An isoleucine in a loop is the most distinctive feature of this site: a greasy side chain on an exposed stretch of protein, with a glycine, a threonine, an alanine and a histidine for neighbors. The target is FMN reductase (NADPH) from Paenibacillaceae, and the binder is a 93-residue minibinder. Everything below, structures and binding effects alike, is a computer prediction; none of these proteins was made or tested.

Target sequence: MERLAGVIMVNGSPNAASRLNGIVSHVRRRLALGGHAADEIRVADLPAQDLVLGRSDNPEIREAVGRVERADAVIFASPVYKASYTGLLKLFLDVLPQHILADKWVAPVFMGGTIAHLLAVEFAFKPVAAALGARRFAPSVYAVDVQVTRAERNGDVQFDLDDELKKRLDAMLDELVRELEAPVPSRSRA

Starting binder: MKLSKEDEELLAKVESGEYDPSDSKEILRLFLEIYKYLEENTNGGTYASNGKMDIEEYFRLTRAAINLQIALTEVDDDEANALYFELLEEENN

Computed backbone of the complex, before any changes:
């Protein structure tokens, strides 16, 4: 009642026209319909040289990190690059404080050209998230590129997600929201 | 995770490099099953946080998943994805 659970999406795509943005838009719409505003950090919009040099005191980077710190859940979205998430996402992960994810739910949402790189979630991303303190993972969602197609509506380019992908995204979001609405564990208050 | 005799034979075949394209669908099926099991029974790549998987099982399954992934990267992307959609349709029936 007093405070809605905060969900932040960290978008690691360097490409403003990525099909991943169709997934991000679907997630944000679904959360909004459930009464949860979803904020987005587009890592590509952060000062690139300061990220590369690890200048975590840059005001824009500090502000983005603060938004992650205050969130109850973080959805990390990335295309698969080289059987992993993007180097751009890694630059942002590198400036996050130790343990920033310790009391949060984490949901990986990855997109690749082949199902063969599914292990990027478990073996490339999740170990880094765990090193940042993550212990609570919503089910991950891995999409292949052909599950997201461009469509034109009312003169605007939009993205259509196939039904199987929508079902998995919605199931992940339903679980995430259910966990965020559960009573807060008392151990973190001690 | 209990693997069938057939699954153990497939893993041995994959590890030795003695698989061929006719194995690709079963390789993908087993890969997805192991991935789902790892996701459900570990916490961010750590086996100890939920107590459901001992370290020997963890290493065995992660080694298996890596070997299956290596085999799958040799499959054409469009074919690997078509096999994936076949398996998803079989789940829905």
């Amino acid at each position: 009642m007093e405070r809605l659970a905060g969900v932040i999406m960290v978008n690691g795509s360097p490409n403003a026209a990525s099909r991943l943005n169709g997934i991000v838009s679907h997630v944000r719409r679904r959360l909004a319909l459930g009464g949860h505003a979803a904020d987005e950090i587009r890592v590509a919009d952060l000062p690139a040289q300061d990220l590369v040099l690890g200048r975590s005191d840059n005001p824009e980077i500090r502000e983005a990190v603060g938004r992650v710190e205050r969130a109850d859940a973080v959805i990390f979205a990335s295309p698969v690059y080289k059987a992993s998430y993007t180097g751009l996402l890694k630059l942002f992960l590198d400036v996050l404080p130790q343990h920033i994810l310790a009391d949060k739910w984490v949901a990986p949402v990855f997109m690749g050209g082949t199902i063969a790189h599914l292990l990027a979630v478990e073996f490339a991303f999740k170990p880094v998230a765990a090193a940042l303190g993550a212990r609570r993972f919503a089910p991950s969602v891995y999409a292949v590129d052909v599950q997201v197609t461009r469509a034109e509506r009312n003169g605007d380019v939009q993205f259509d997600l196939d039904d199987e992908l929508k079902k998995r995204l919605d199931a992940m979001l339903d679980e995430l929201v259910r966990e965020l609405e559960a009573p807060v564990p008392s151990r973190s208050r001690a | 995770m209990k693997l069938s005799k057939e699954d153990e034979e497939l893993l041995a075949k994959v590890e030795s490099g003695e698989y061929d394209p006719s194995d690709s669908k079963e390789i993908l099926r087993l890969f997805l099953e192991i991935y789902k099991y790892l996701e459900e029974n570990t916490n961010g790549g750590t086996y100890a946080s939920n107590g459901k998987m001992d370290i020997e099982e963890y290493f065995r399954l992660t080694r298996a998943a890596i070997n299956l992934q290596i085999a799958l990267t040799e499959v054409d992307d469009d074919e690997a994805n078509a096999l994936y959609f076949e398996l998803l349709e079989e789940e829905n029936n």

The isoleucine is Ile115. In the starting model, the binder's Leu28 and Tyr84 lay against it, while Asn81 hydrogen-bonded to the loop's backbone. Nearby, a target helix offered Leu118, Leu119, Glu122, Phe123 and Lys126, facing the binder's helices 2 and 3. Each mutant below was built from the best design so far.

## Y35H/D77P

This mutant changed Tyr35, in helix 2, to histidine and Asp77, near the start of helix 4, to proline. Its modelled interaction was stronger, so it became the best design so far. Tyr35 had touched the target's Leu118, Leu119 and Glu122 and hydrogen-bonded to Ser140; His35 kept only Leu118 and Glu122. Pro77 still met Thr114, and the binder's Leu32 now reached Ile115. Proline's rigidity may have suited the helix start, but the two mutations were not separated.

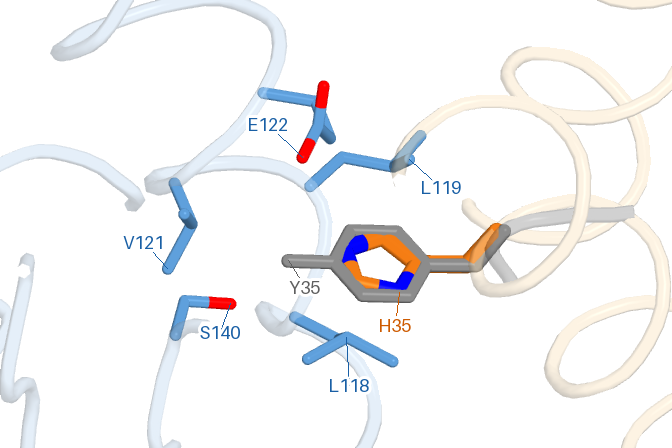
Y35H, with the old side chain in gray, the new one in orange and target residues including Leu118, Glu122 and Ser140 in blue. Only one of the repeated predictions is pictured each time, with dashes for its possible hydrogen bonds; the discussion ignores those that don't recur across predictions.

## L28M/L88F

Leu28, in helix 2, became methionine, and Leu88, in helix 4, became phenylalanine. The mutant ranked lower, and the best design so far stayed in place. Both new side chains kept their old partners, Ile115 and Glu164 on the target. Tyr84 even gained a hydrogen bond to Glu164, though Leu32 lost Ile115. That loss may have mattered, but the contacts offer no full explanation.

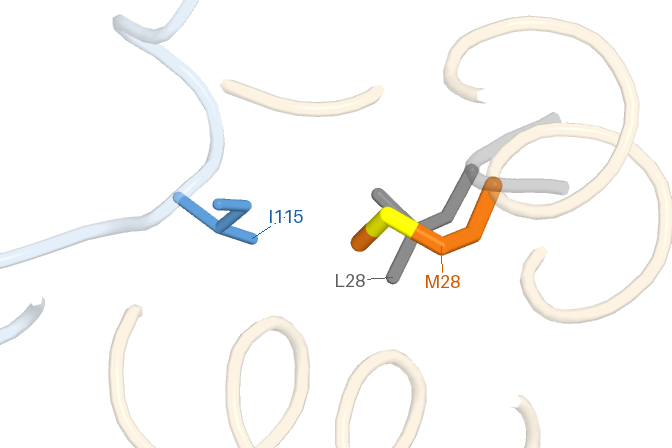
L28M beside the target's Ile115.

## E39A/Y84R

Here Glu39, in helix 2, was cut back to alanine, and Tyr84, in helix 4, became arginine. Predicted affinity was far lower, and the mutant was dropped. Glu39 had paired with the target's Lys126 and hydrogen-bonded to the side chain and backbone of Ser140, despite sitting near the like-charged Glu122. Tyr84 had rested on Ile115. Alanine cannot make Glu39's polar contacts, a likely part of the loss, but the model gave no reliable placement from which to read new ones.

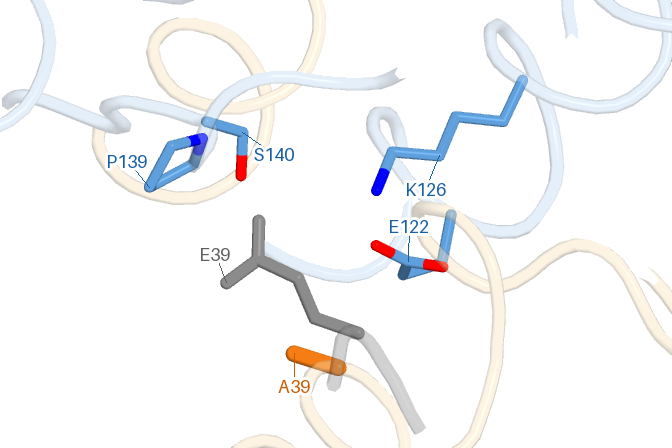
E39A, laid onto the earlier design's pose, near the target's Glu122, Lys126, Pro139 and Ser140.

## A48T/N50E/T62S

Two of these mutations, A48T and N50E, fell in a loop with no steady contact to the target; the third, T62S, was in helix 3. Together they were superior by the score, and the mutant became the best design so far. Ser62 kept the contact Thr62 had made with the target's Phe123, using a slightly smaller side chain. Nothing at the interface accounts for the gain, nor can it be assigned to one mutation.

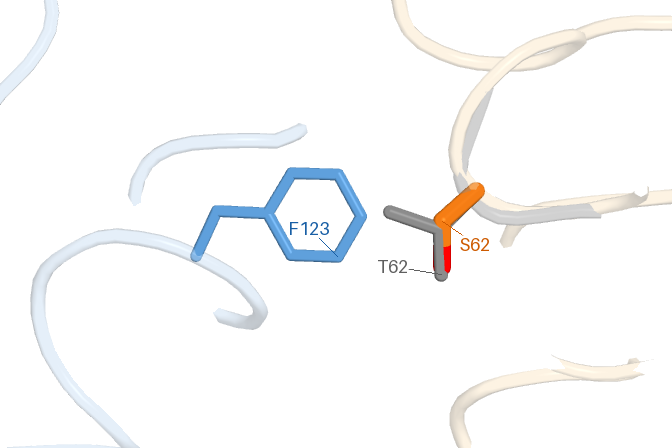
T62S beside the target's Phe123.

## T73L/L88K

Thr73, at the end of helix 3, became leucine, and Leu88 became lysine. The predicted interaction was about as strong as before, so the mutant was not carried forward. Thr73 had only grazed the target's Ala116 and His117; Leu73 settled against both. Lys88 kept its contact with Glu164 and added a salt bridge, but also came near the positively charged Arg168. That repulsion may have offset some of the attraction.

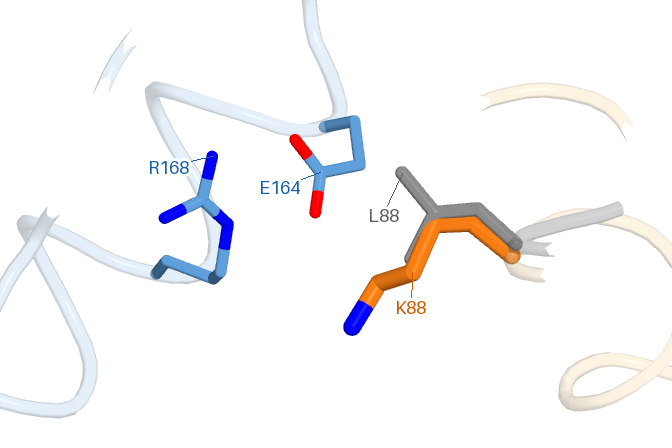
L88K between the target's Glu164 and Arg168.

## I66F/T73L

Leucine was tried again at position 73, this time with Ile66, in helix 3, changed to phenylalanine. The ranking hardly moved, and the best design so far was kept. Leu73 again lay on Ala116 and His117. Phe66, however, gave up Ile66's contact with the target's Phe123 for a slight touch on Leu119. The larger ring may have fitted less neatly there, perhaps balancing any benefit from Leu73.

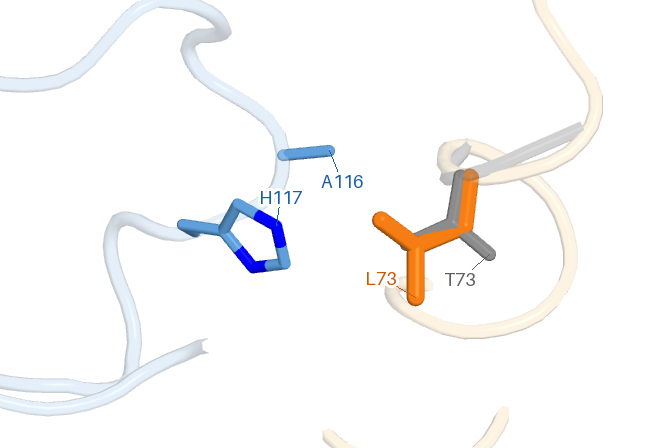
T73L beside the target's Ala116 and His117.

## L28F/G44H

Leu28 became phenylalanine, and Gly44, in the loop after helix 2, became histidine. The mutant was far inferior by the score and was set aside. Phe28 still touched Ile115. His44 made many new contacts, with the target's Ala138, Pro139 and Glu175, including a hydrogen bond to Glu175, while its backbone bonded to Lys126. Meanwhile Leu32 lost Ile115 and Leu38 lost Phe123. The added polar contacts perhaps did not repay the lost greasy ones.

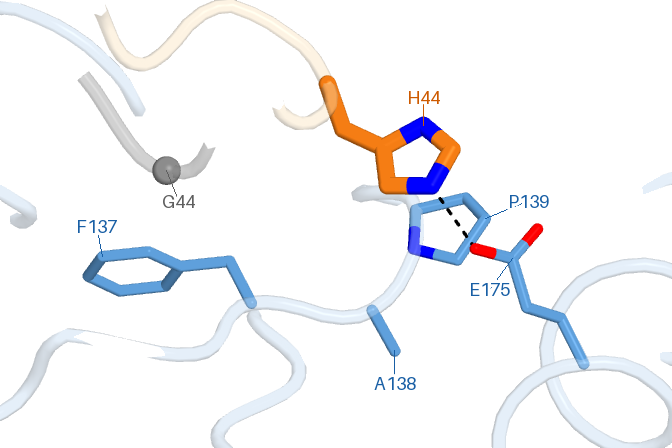
G44H, with the old binder laid onto the new pose, near the target's Phe137, Ala138, Pro139 and Glu175.

## I66F/A71V

Phenylalanine returned at position 66, joined by valine in place of Ala71, also in helix 3. Predicted affinity was practically level with the best design so far, which remained unchanged. Phe66 once more left the target's Phe123 and only brushed Leu119. Residue 71 had no steady target contact before or after. The interface seemed to tolerate the loss at position 66, though the pairing leaves each mutation's share unknown.

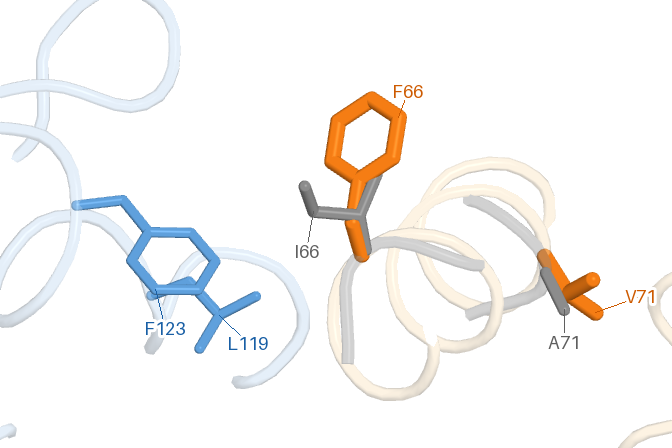
I66F and A71V near the target's Leu119 and Phe123.

## E39P/A65V

Glu39 became proline, and Ala65, in helix 3, became valine. The modelled interaction was weaker, and the mutant was rejected. Pro39 touched Glu122 but had none of Glu39's bonds to Ser140 or Lys126. Val65 kept Ala65's contact with Leu119 and added Phe123. Proline also tends to disrupt the middle of a helix, so position 39 is the likelier source of trouble, though the pair was never split.

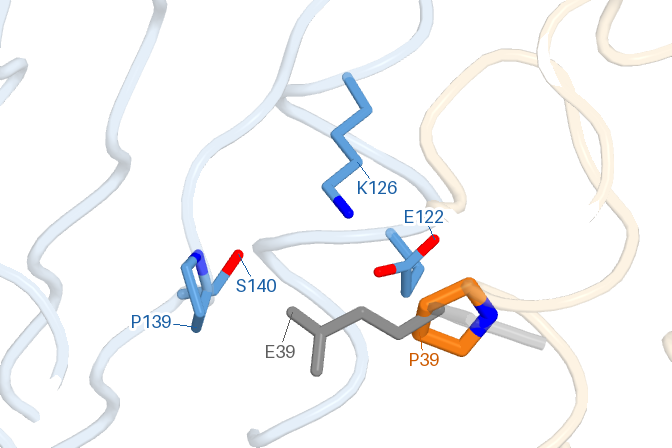
E39P near the target's Glu122, Lys126, Pro139 and Ser140.

## F31K/L72F/P77D

Phe31, in helix 2, became lysine; Leu72, in helix 3, became phenylalanine; and Pro77 went back to aspartate. The mutant ranked far lower, leaving the best design so far as it was. Phe31 had covered the target's Leu118 and Leu119, whereas Lys31 hydrogen-bonded to the backbone of Ala116. Phe72 and Asp77 kept their predecessors' contacts with Ala116 and Thr114. A charged chain in place of an aromatic one probably suited the two leucines poorly.

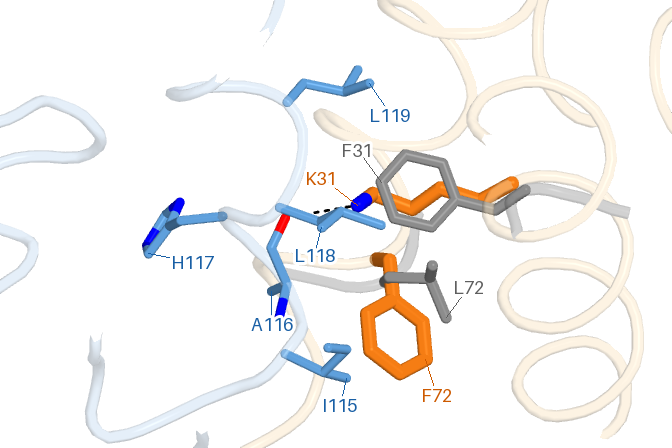
F31K and L72F near target residues including Ala116, Leu118 and Leu119.

## T42S/N92A

Thr42, late in helix 2, became serine, and Asn92, near the binder's end, became alanine. The score barely distinguished this mutant from the best design so far, which was retained. Ser42 grazed the target's Glu122 just as Thr42 had. Asn92's faint contact with Lys167 disappeared. Both sites were marginal to the interface, which fits the flat result.

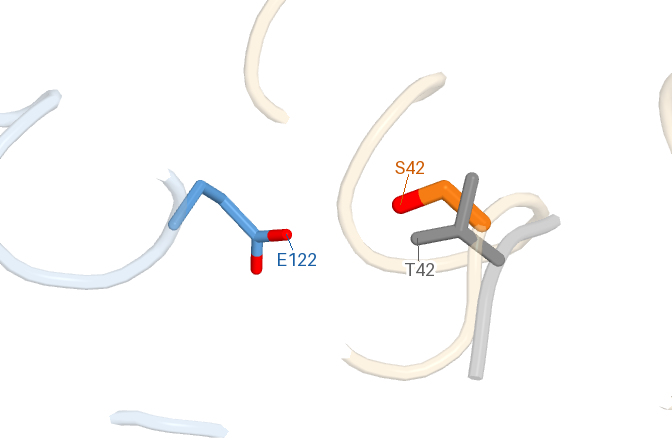
T42S beside the target's Glu122.

## G44Q/I66L

Gly44 became glutamine, and Ile66 became leucine. Predicted affinity was much the same, so neither mutation was carried forward. Gln44 reached the target's Trp105, and Leu66 held Phe123 while adding Leu119. New hydrogen bonds linked Thr42 to Glu122 and Asn43 to Lys126. Against that, His35 lost Glu122 and Leu38 lost Phe123. The gains and losses may have roughly cancelled.

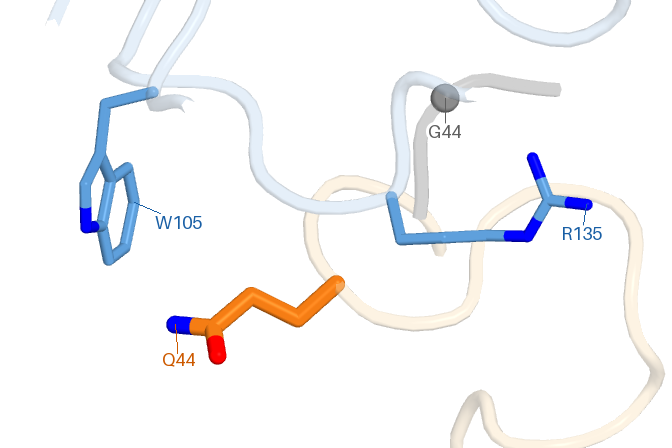
G44Q, with the old binder laid onto the new pose, near the target's Trp105 and Arg135.

## E39M/P77N

Glu39 became methionine, and Pro77 became asparagine. The modelled interaction was much weaker, and the best design so far stood. Met39 touched Glu122 but made no bond to Ser140 or Lys126; Asn77 still met Thr114. His35 gained a hydrogen bond to Glu122, yet Leu32 and Leu38 lost their contacts with Ile115 and Phe123. An uncharged side chain could not replace Glu39's polar role, a plausible contributor to the drop.

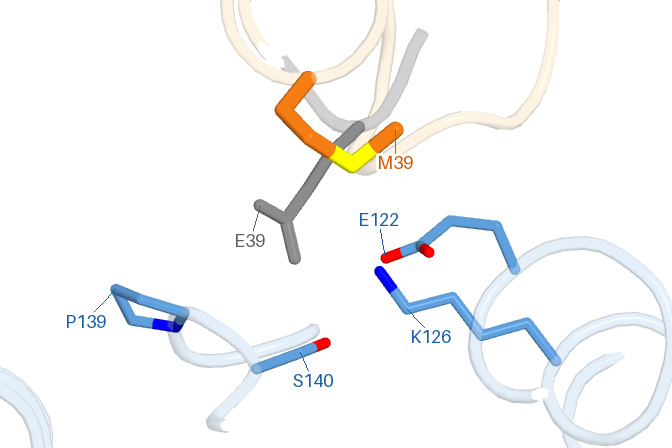
E39M near the target's Glu122, Lys126, Pro139 and Ser140.

## N43D/Q69W/L88N

Asn43, in the loop after helix 2, became aspartate; Gln69, in helix 3, became tryptophan; and Leu88 became asparagine. This mutant was far inferior by the score and went no further. The original residues had touched the target's Arg135, Leu119 and Glu164 respectively. No trustworthy arrangement emerged for the replacements. Tryptophan's bulk may have been hard to fit at position 69, but the blame cannot be divided.

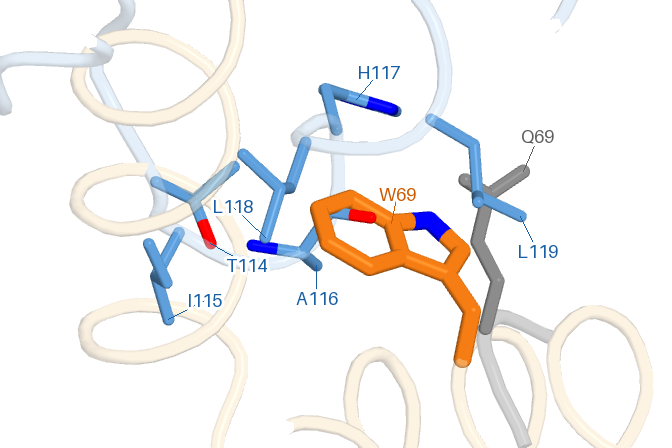
Q69W, laid onto the earlier design's pose, near target residues including Ile115, Ala116 and Leu119.

## A65K/F85L

Ala65 became lysine, and Phe85, in helix 4, became leucine. Predicted affinity fell a long way, and the mutant was discarded. Lys65 still touched Leu119. Phe85 had lain against the target's Val144, Val146 and Gln147; Leu85 lost Val144 and only skimmed the other two, along with Asp162. Leucine's smaller, non-aromatic side chain probably covered this patch less well, although Lys65 may also have contributed.

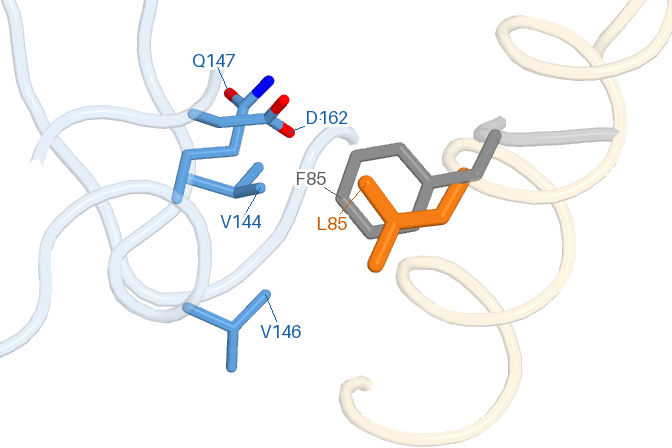
F85L near the target's Val144, Val146, Gln147 and Asp162.

## Y37A/T73L

Tyr37, in helix 2, became alanine, and leucine came back at position 73. The mutant ranked higher and became the best design so far. Tyr37 had made no steady target contact, and neither did Ala37. Leu73 again covered Ala116 and His117, Phe31 added Ala116, and Thr42 hydrogen-bonded to Glu122 and Lys126. Glu39 lost its salt bridge with Lys126, and Leu72 lost Ala116. Leu73's greasy contact may have helped, but its earlier pairings had brought no gain, so the cause remains open.

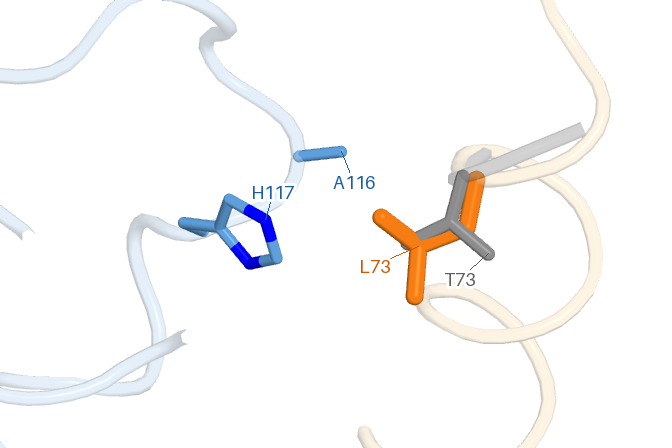
T73L beside the target's Ala116 and His117.

## What this target wants from a binder

The last mutant was the best overall, with a predicted affinity far above that of the starting design.

Final binder: MKLSKEDEELLAKVESGEYDPSDSKEILRLFLEIHKALEENTNGGTYTSEGKMDIEEYFRLSRAAINLQIALLEVDPDEANALYFELLEEENN

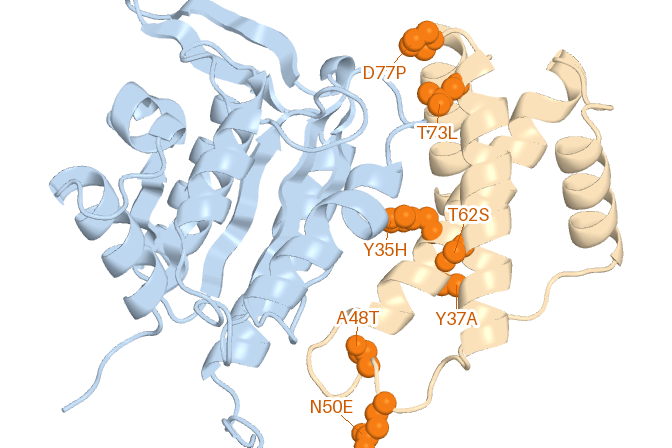
The whole final complex, with the target in pale blue, the binder in pale orange and the side chains that differ from the start as orange spheres.

The predictions favor a greasy surface with a few well-placed polar groups. Leu28 and Tyr84 served Ile115; replacements at either position came only in losing mutants. Phe31 covered Leu118 and Leu119, and Phe85 covered the patch around Val144 and Val146. Large aromatic side chains look preferable at both, with lysine at 31 and leucine at 85 best avoided.

Position 39 wants glutamate. Alanine, proline and methionine all appeared in weaker mutants, and the final model kept Glu39's bonds to Ser140 even without the Lys126 salt bridge. Position 65 seems to want a small residue: valine and lysine both came with losses. Leucine at 73 adds greasy contact with Ala116 and His117, but its benefit depended on its partners or was too small to show.

Proline at 77 is favored, since both mutants that removed it fell sharply. Position 66 was forgiving, accepting isoleucine, leucine or phenylalanine. At 88, leucine remains the safe choice and lysine looked tolerable, while phenylalanine and asparagine came with losses. Most of these mutations were tested in company, so they are leads to test singly, not settled rules.